# A nanobody against an alpha-L-iduronidase-like protein

The starting design is a 122-residue nanobody set against strands and loops of an alpha-L-iduronidase-like protein from Clupeocephala. All structures and binding changes here are computed from predicted interfaces, not measured.

Target: MDLCQSHLMAQTLKAALPVPSVLLVHVCAQSKEVPDQVNGVRFITITKGQVLIIWKDHCIGTKCIKTYEVEFSKDETAFQRINQRETIFTYYTYSPESLEVSGYYRVRAVDYWGRNGEYSVTEKYSENW

Starting binder: QVQLVESGGGVVQAGGSLRLSCAASGSISNSILLAWYRQAPGNVRRLVAAIIGGQTLMNYEDSVRGRFTISRDNAENTVSLQMNSLKPEDTAIYYCNVVDYSWSDNETYESWGQGTQVTVSS

Numbering runs sequentially along each chain, not by an antibody scheme. In CDR1, binder Ile32 rests on target Leu52 and Tyr91. CDR2 meets target Gln50 and Thr93, while the framework touches target Ile46, Thr47 and Trp129. CDR3 lies across target Arg42, Ile44 and Ile54, forms a salt bridge with target Lys56, and reaches target Cys4, His7 and Leu8.

Each candidate mutates the incumbent, the best binder so far, and is compared with it.

## The CDR3 loop

Candidate 1 combines Ser104→Trp, Thr108→Val and Tyr109→Arg. Ser104 has no stable contact, Thr108 packs against target Ile54 and hydrogen-bonds through its backbone to target Arg42, and Tyr109 grazes that arginine. Are these mutations predicted to compromise recognition of the target?

Result: No, predicted recognition improves, and all three are kept. Val108 preserves both contacts, while Trp104 and Arg109 make no lasting ones. The binder shifts, its Trp103 losing contact and its Tyr101 settling against target Phe89 and Tyr91. Valine may suit the nonpolar isoleucine better than threonine does, but no single mutation can be credited.

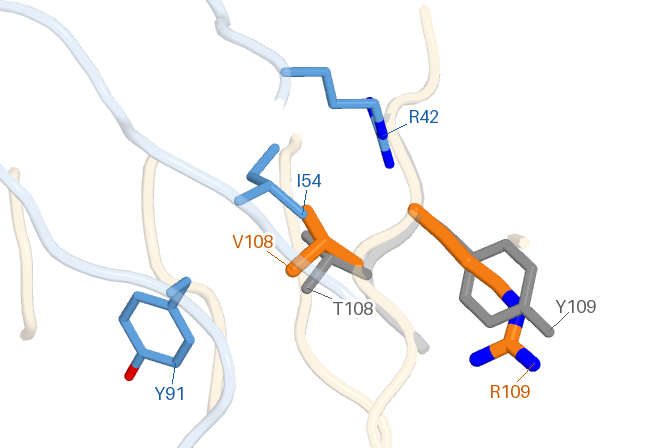
Thr108→Val and Tyr109→Arg near target Arg42, Ile54 and Tyr91, with old side chains gray, new ones orange and target residues blue. In every panel, a dashed line is a polar contact in that particular model; the text goes by what most predictions agree on, which may be fewer bonds.

Candidate 2 makes Trp104→Leu, replacing a ring with no steady partner. Is predicted binding lower or higher?

Result: Neither; it is essentially the same, and Trp104 stays. Leucine only brushes target Leu8, probably too lightly to matter.

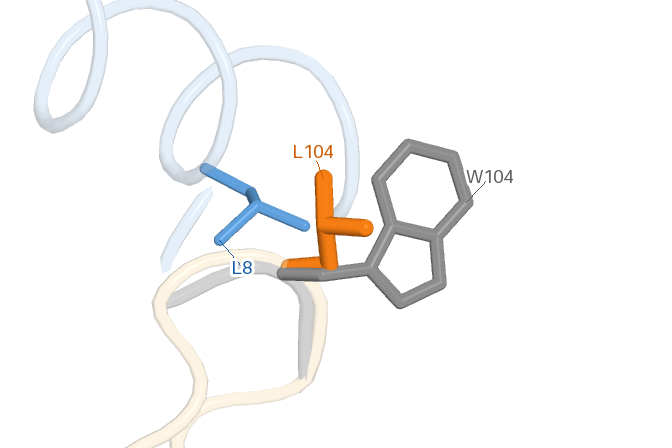
Trp104→Leu beside target Leu8.

## CDR2 and CDR1

Candidate 3 makes Asn59→Ser in CDR2, where the asparagine hydrogen-bonds to target Gln50. What happens to predicted affinity?

Result: It holds steady, and Asn59 stays. Serine keeps the bond, suggesting that either small polar side chain serves. Binder Tyr37 gains a bond to the backbone of target Thr45, and binder Ile52 meets target Ile46, without evident benefit.

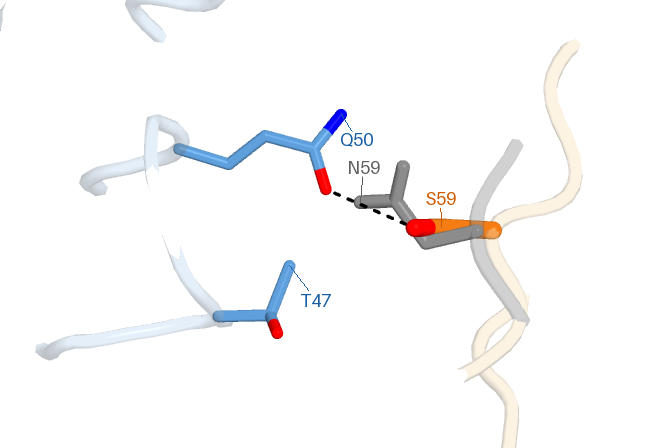
Asn59→Ser with target Thr47 and Gln50.

Candidate 4 makes Ile32→Leu in CDR1, where isoleucine touches target Leu52 and Tyr91. Does this leave predicted affinity intact?

Result: No, it drops sharply, and Ile32 stays. Leucine holds target Tyr91 but loses target Leu52, and binder Val108 loses its backbone bond to target Arg42. The isomers differ in where they branch, so shape probably matters here beyond hydrophobicity.

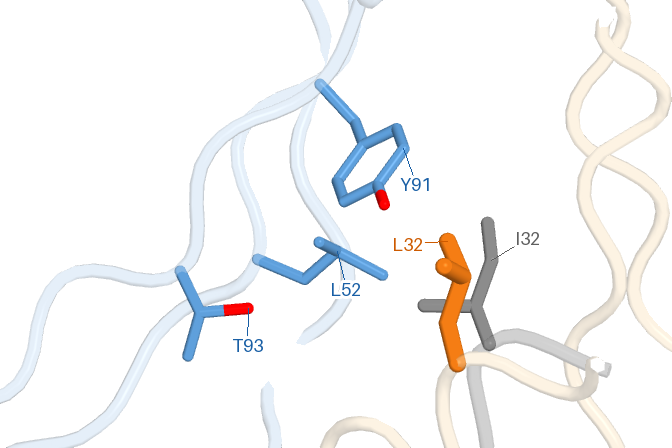
Ile32→Leu among target Leu52, Tyr91 and Thr93.

## Around the target's Phe89 loop

Candidate 5 combines Trp103→Tyr, Trp104→Gly and Val108→Thr. Neither tryptophan has a steady contact, while Val108 engages target Arg42 and Ile54. Do these mutations improve the modelled fit?

Result: No, predicted binding worsens greatly, and the incumbent stands. In a shifted pose, Tyr103 meets target Leu8 and Phe89, and Gly104 skims target Leu3 and Cys4. Thr108 keeps target Ile54 but trades the bond to target Arg42 for bonds to target Thr90. That trade, or a loop loosened by glycine, may be responsible.

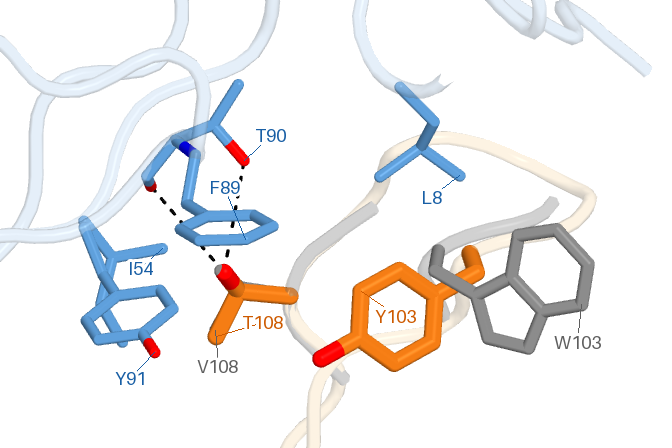
Val108→Thr and Trp103→Tyr with target Leu8, Ile54, Phe89 and Thr90.

Candidate 6 combines Leu33→Phe, Asn59→Pro and Tyr101→Arg. Leu33 rests on target Ile46, and Asn59 bonds to target Gln50. Tyr101 lies against target Phe89 and Tyr91 and bonds to the backbone of target Thr90. Should we expect binding to stay intact or change?

Result: It is predicted to change much for the worse, and nothing is kept. The binder moves, with Phe33 now on target Ile44 and Leu52. Proline loses the bond at 59, and Arg101 abandons the aromatic packing for bonds to target Thr90 and the backbone of target Trp55. Binder Leu47 and Glu110 also lose their packing. Any of these changes could contribute.

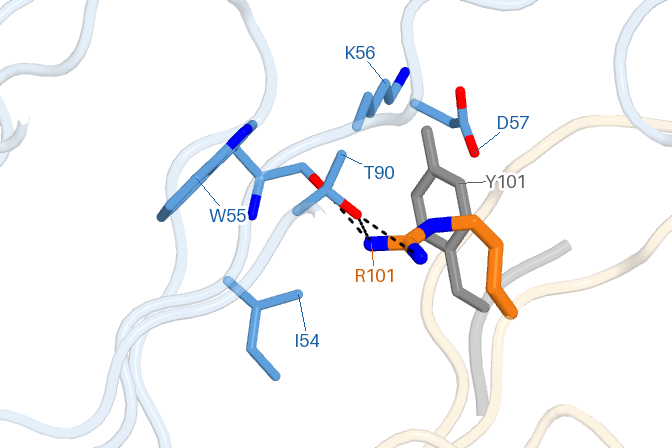
Tyr101→Arg near target Trp55, Lys56 and Thr90.

Candidate 7 makes Trp103→Tyr alone, at a position lacking stable contact. Is this predicted to compromise recognition?

Result: No, predicted recognition improves, and Tyr103 joins the incumbent. It packs against target Phe89, which the smaller ring may fit more easily. Candidate 5 therefore probably suffered from its other mutations or from the combination.

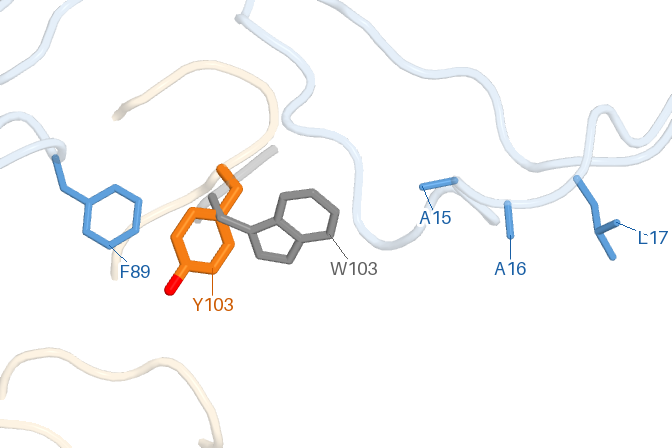
Trp103→Tyr with target Phe89, Ala15, Ala16 and Leu17.

## The CDR2 turn

Candidate 8 makes Gly54→Asp, where glycine has no regular contact. Is predicted binding lower or higher?

Result: Neither, so glycine remains. The aspartate finds no partner and presumably faces solvent.

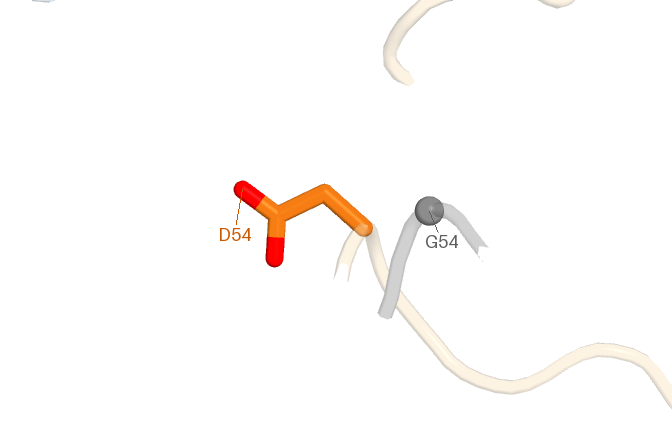
Gly54→Asp, with no target residue close enough to draw.

Candidate 9 combines Gly54→Asp and Gln55→Leu with Asp100→Leu in CDR3. None of the old residues touches the target consistently. What happens to predicted affinity?

Result: It rises, and all three are carried forward. Asp54 now packs against target Tyr91 and hydrogen-bonds to target Thr93. Leu55 leans on that threonine, while Leu100 has no steady contact. Since Asp54 alone made no difference, the gain seems to need one or both leucines.

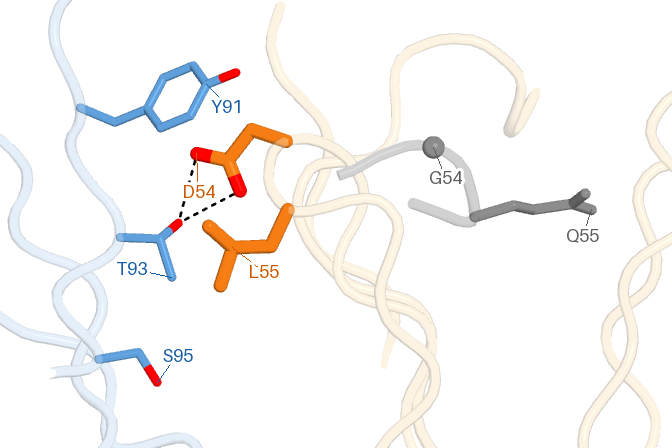
Gly54→Asp and Gln55→Leu beside target Tyr91, Thr93 and Ser95.

## Along the target's Thr90 and Ile44

Candidate 10 makes Tyr101→Leu. The tyrosine packs on target Phe89 and Tyr91 and bonds to the backbone of target Thr90. Is predicted affinity left intact?

Result: No, it drops, and Tyr101 stays. Leucine touches both rings but has no hydroxyl for the bond, a likely cause of the loss. Binder Asn106 also changes how it bonds to target Thr90.

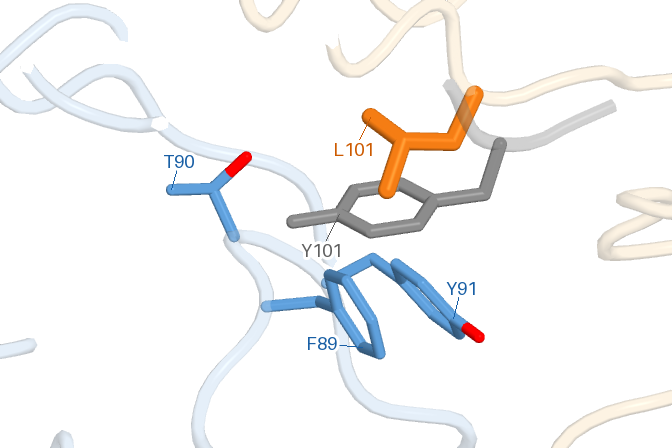
Tyr101→Leu against target Phe89, Thr90 and Tyr91.

Candidate 11 combines Leu33→Ile, Asp54→Asn and Asn106→Lys. Leu33 touches target Ile46, and Asp54 engages target Tyr91 and Thr93. Asn106 rests on target Ile60, with its backbone bonded to target Thr90. Does the modelled fit improve?

Result: No, predicted binding is about unchanged, and the incumbent stands. As the pose shifts, Ile33 adds target Leu52, while Lys106 keeps the backbone bond and packs on target Cys4, Cys59 and Thr90. Binder Asn54 and Leu55 lose contact, so gains and losses may cancel.

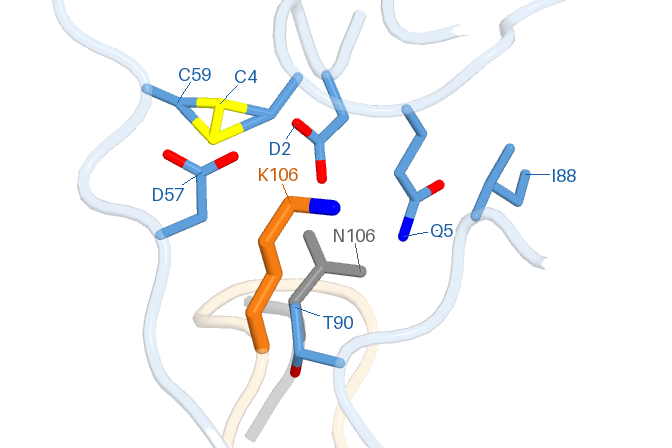
Asn106→Lys near target Cys4, Cys59 and Thr90.

Candidate 12 makes Glu110→Ile in CDR3, where glutamate lies against target Ile44. Should we expect binding to stay intact or change?

Result: It is predicted to change for the worse, so Glu110 stays. Isoleucine still touches target Ile44, but binder Asp54 and Leu55 disengage. Candidate 11 tolerated that same loss, so the contacts do not fully explain the drop.

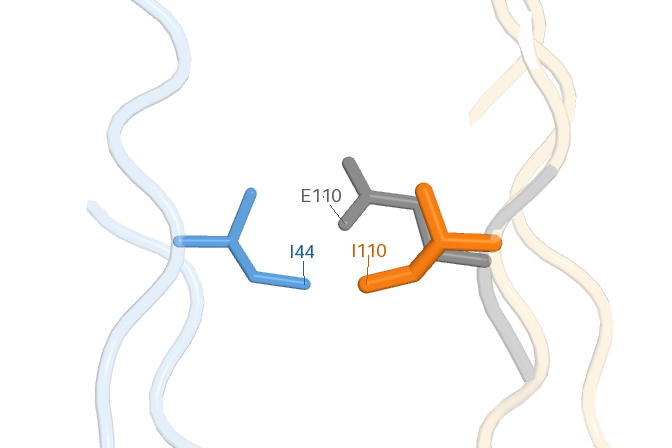
Glu110→Ile against target Ile44.

Candidate 13 makes Asn106→Lys alone, replacing the residue that meets target Ile60 and Thr90. Is this predicted to compromise recognition?

Result: No, predicted recognition is unaffected, and Asn106 stays. Lysine leaves target Ile60 but forms a salt bridge with target Asp2, packs on target Cys4 and Thr90, and bonds to the backbone of target Ile88. Its own backbone bond persists. Immobilizing a long, hydrated side chain may offset the new contacts.

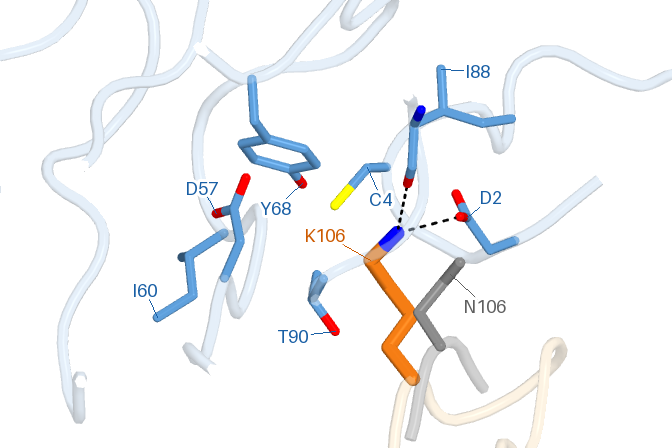
Asn106→Lys with target Asp2, Cys4, Ile88 and Thr90.

Candidate 14 makes Asn106→Pro at that same site by target Ile60 and Thr90. Is predicted binding lower or higher?

Result: Neither, and Asn106 again remains. Proline keeps target Ile60 but loses the backbone bond, suggesting that this position is permissive.

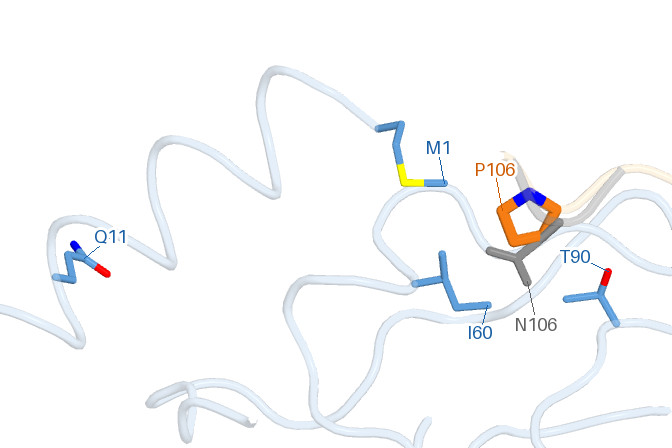
Asn106→Pro near target Ile60 and Thr90.

## CDR1 and its neighbours

Candidate 15 makes Ile32→Met, replacing the residue spanning target Leu52 and Tyr91. What happens to predicted affinity?

Result: It falls steeply, and Ile32 stays. Like leucine, methionine retains only target Tyr91. Isoleucine's branch near the backbone may be what reaches target Leu52.

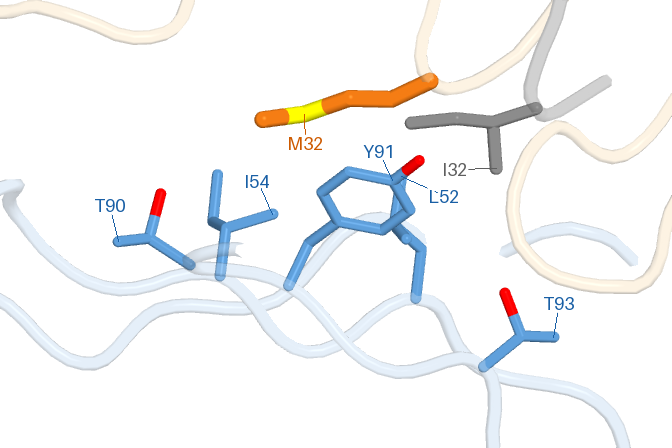
Ile32→Met among target Leu52, Ile54 and Tyr91.

Candidate 16 combines Ile32→Arg, Tyr101→Ile and Trp104→Tyr. Ile32 touches target Leu52 and Tyr91, Tyr101 engages target Phe89, Thr90 and Tyr91, and Trp104 grazes target Leu8. Does predicted affinity remain intact?

Result: No, it drops sharply, and the incumbent stands. Arg32 and Ile101 each keep only target Tyr91, while Tyr104 has no stable contact and binder Asp54 and Leu55 disengage. The single mutations at 32 and 101 make these positions the likely causes, though neither is isolated here.

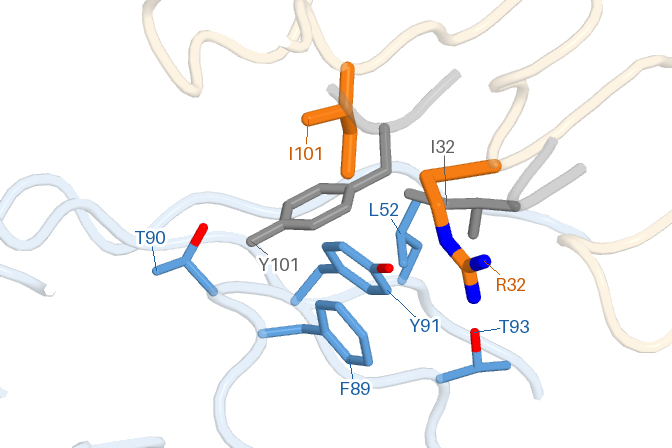
Tyr101→Ile and Ile32→Arg with target Leu52, Phe89, Thr90 and Tyr91.

## What the target asks of a binder

Candidate 9 is the best overall, with a confidently modelled interface and predicted binding far better than the start. It carries Gly54→Asp, Gln55→Leu, Asp100→Leu, Trp103→Tyr, Ser104→Trp, Thr108→Val and Tyr109→Arg.

Final binder: QVQLVESGGGVVQAGGSLRLSCAASGSISNSILLAWYRQAPGNVRRLVAAIIGDLTLMNYEDSVRGRFTISRDNAENTVSLQMNSLKPEDTAIYYCNVVLYSYWDNEVRESWGQGTQVTVSS

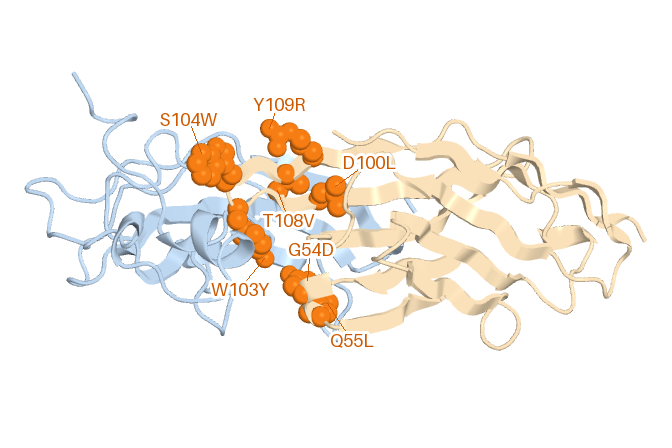
The final complex, with the target pale blue, the binder pale orange and side chains differing from the start as orange spheres.

The predictions favor close nonpolar packing around target Leu52, Phe89 and Tyr91. Binder position 32 prefers isoleucine, 101 an aromatic ring with a hydrogen-bonding hydroxyl, and 103 tyrosine over tryptophan. Val108 on target Ile54, and Asp54 with Leu55 by target Thr93, belong to favored combinations but have no individual credit. Binder position 59 accepts asparagine or serine facing target Gln50, while 104 and 106 tolerate some variety.

The predictions argue against replacing binder Ile32 even with similar residues, giving up the tyrosine at 101, or swapping Glu110 for isoleucine merely because its target neighbour is nonpolar. Extra contacts, even a salt bridge, need not improve predicted binding.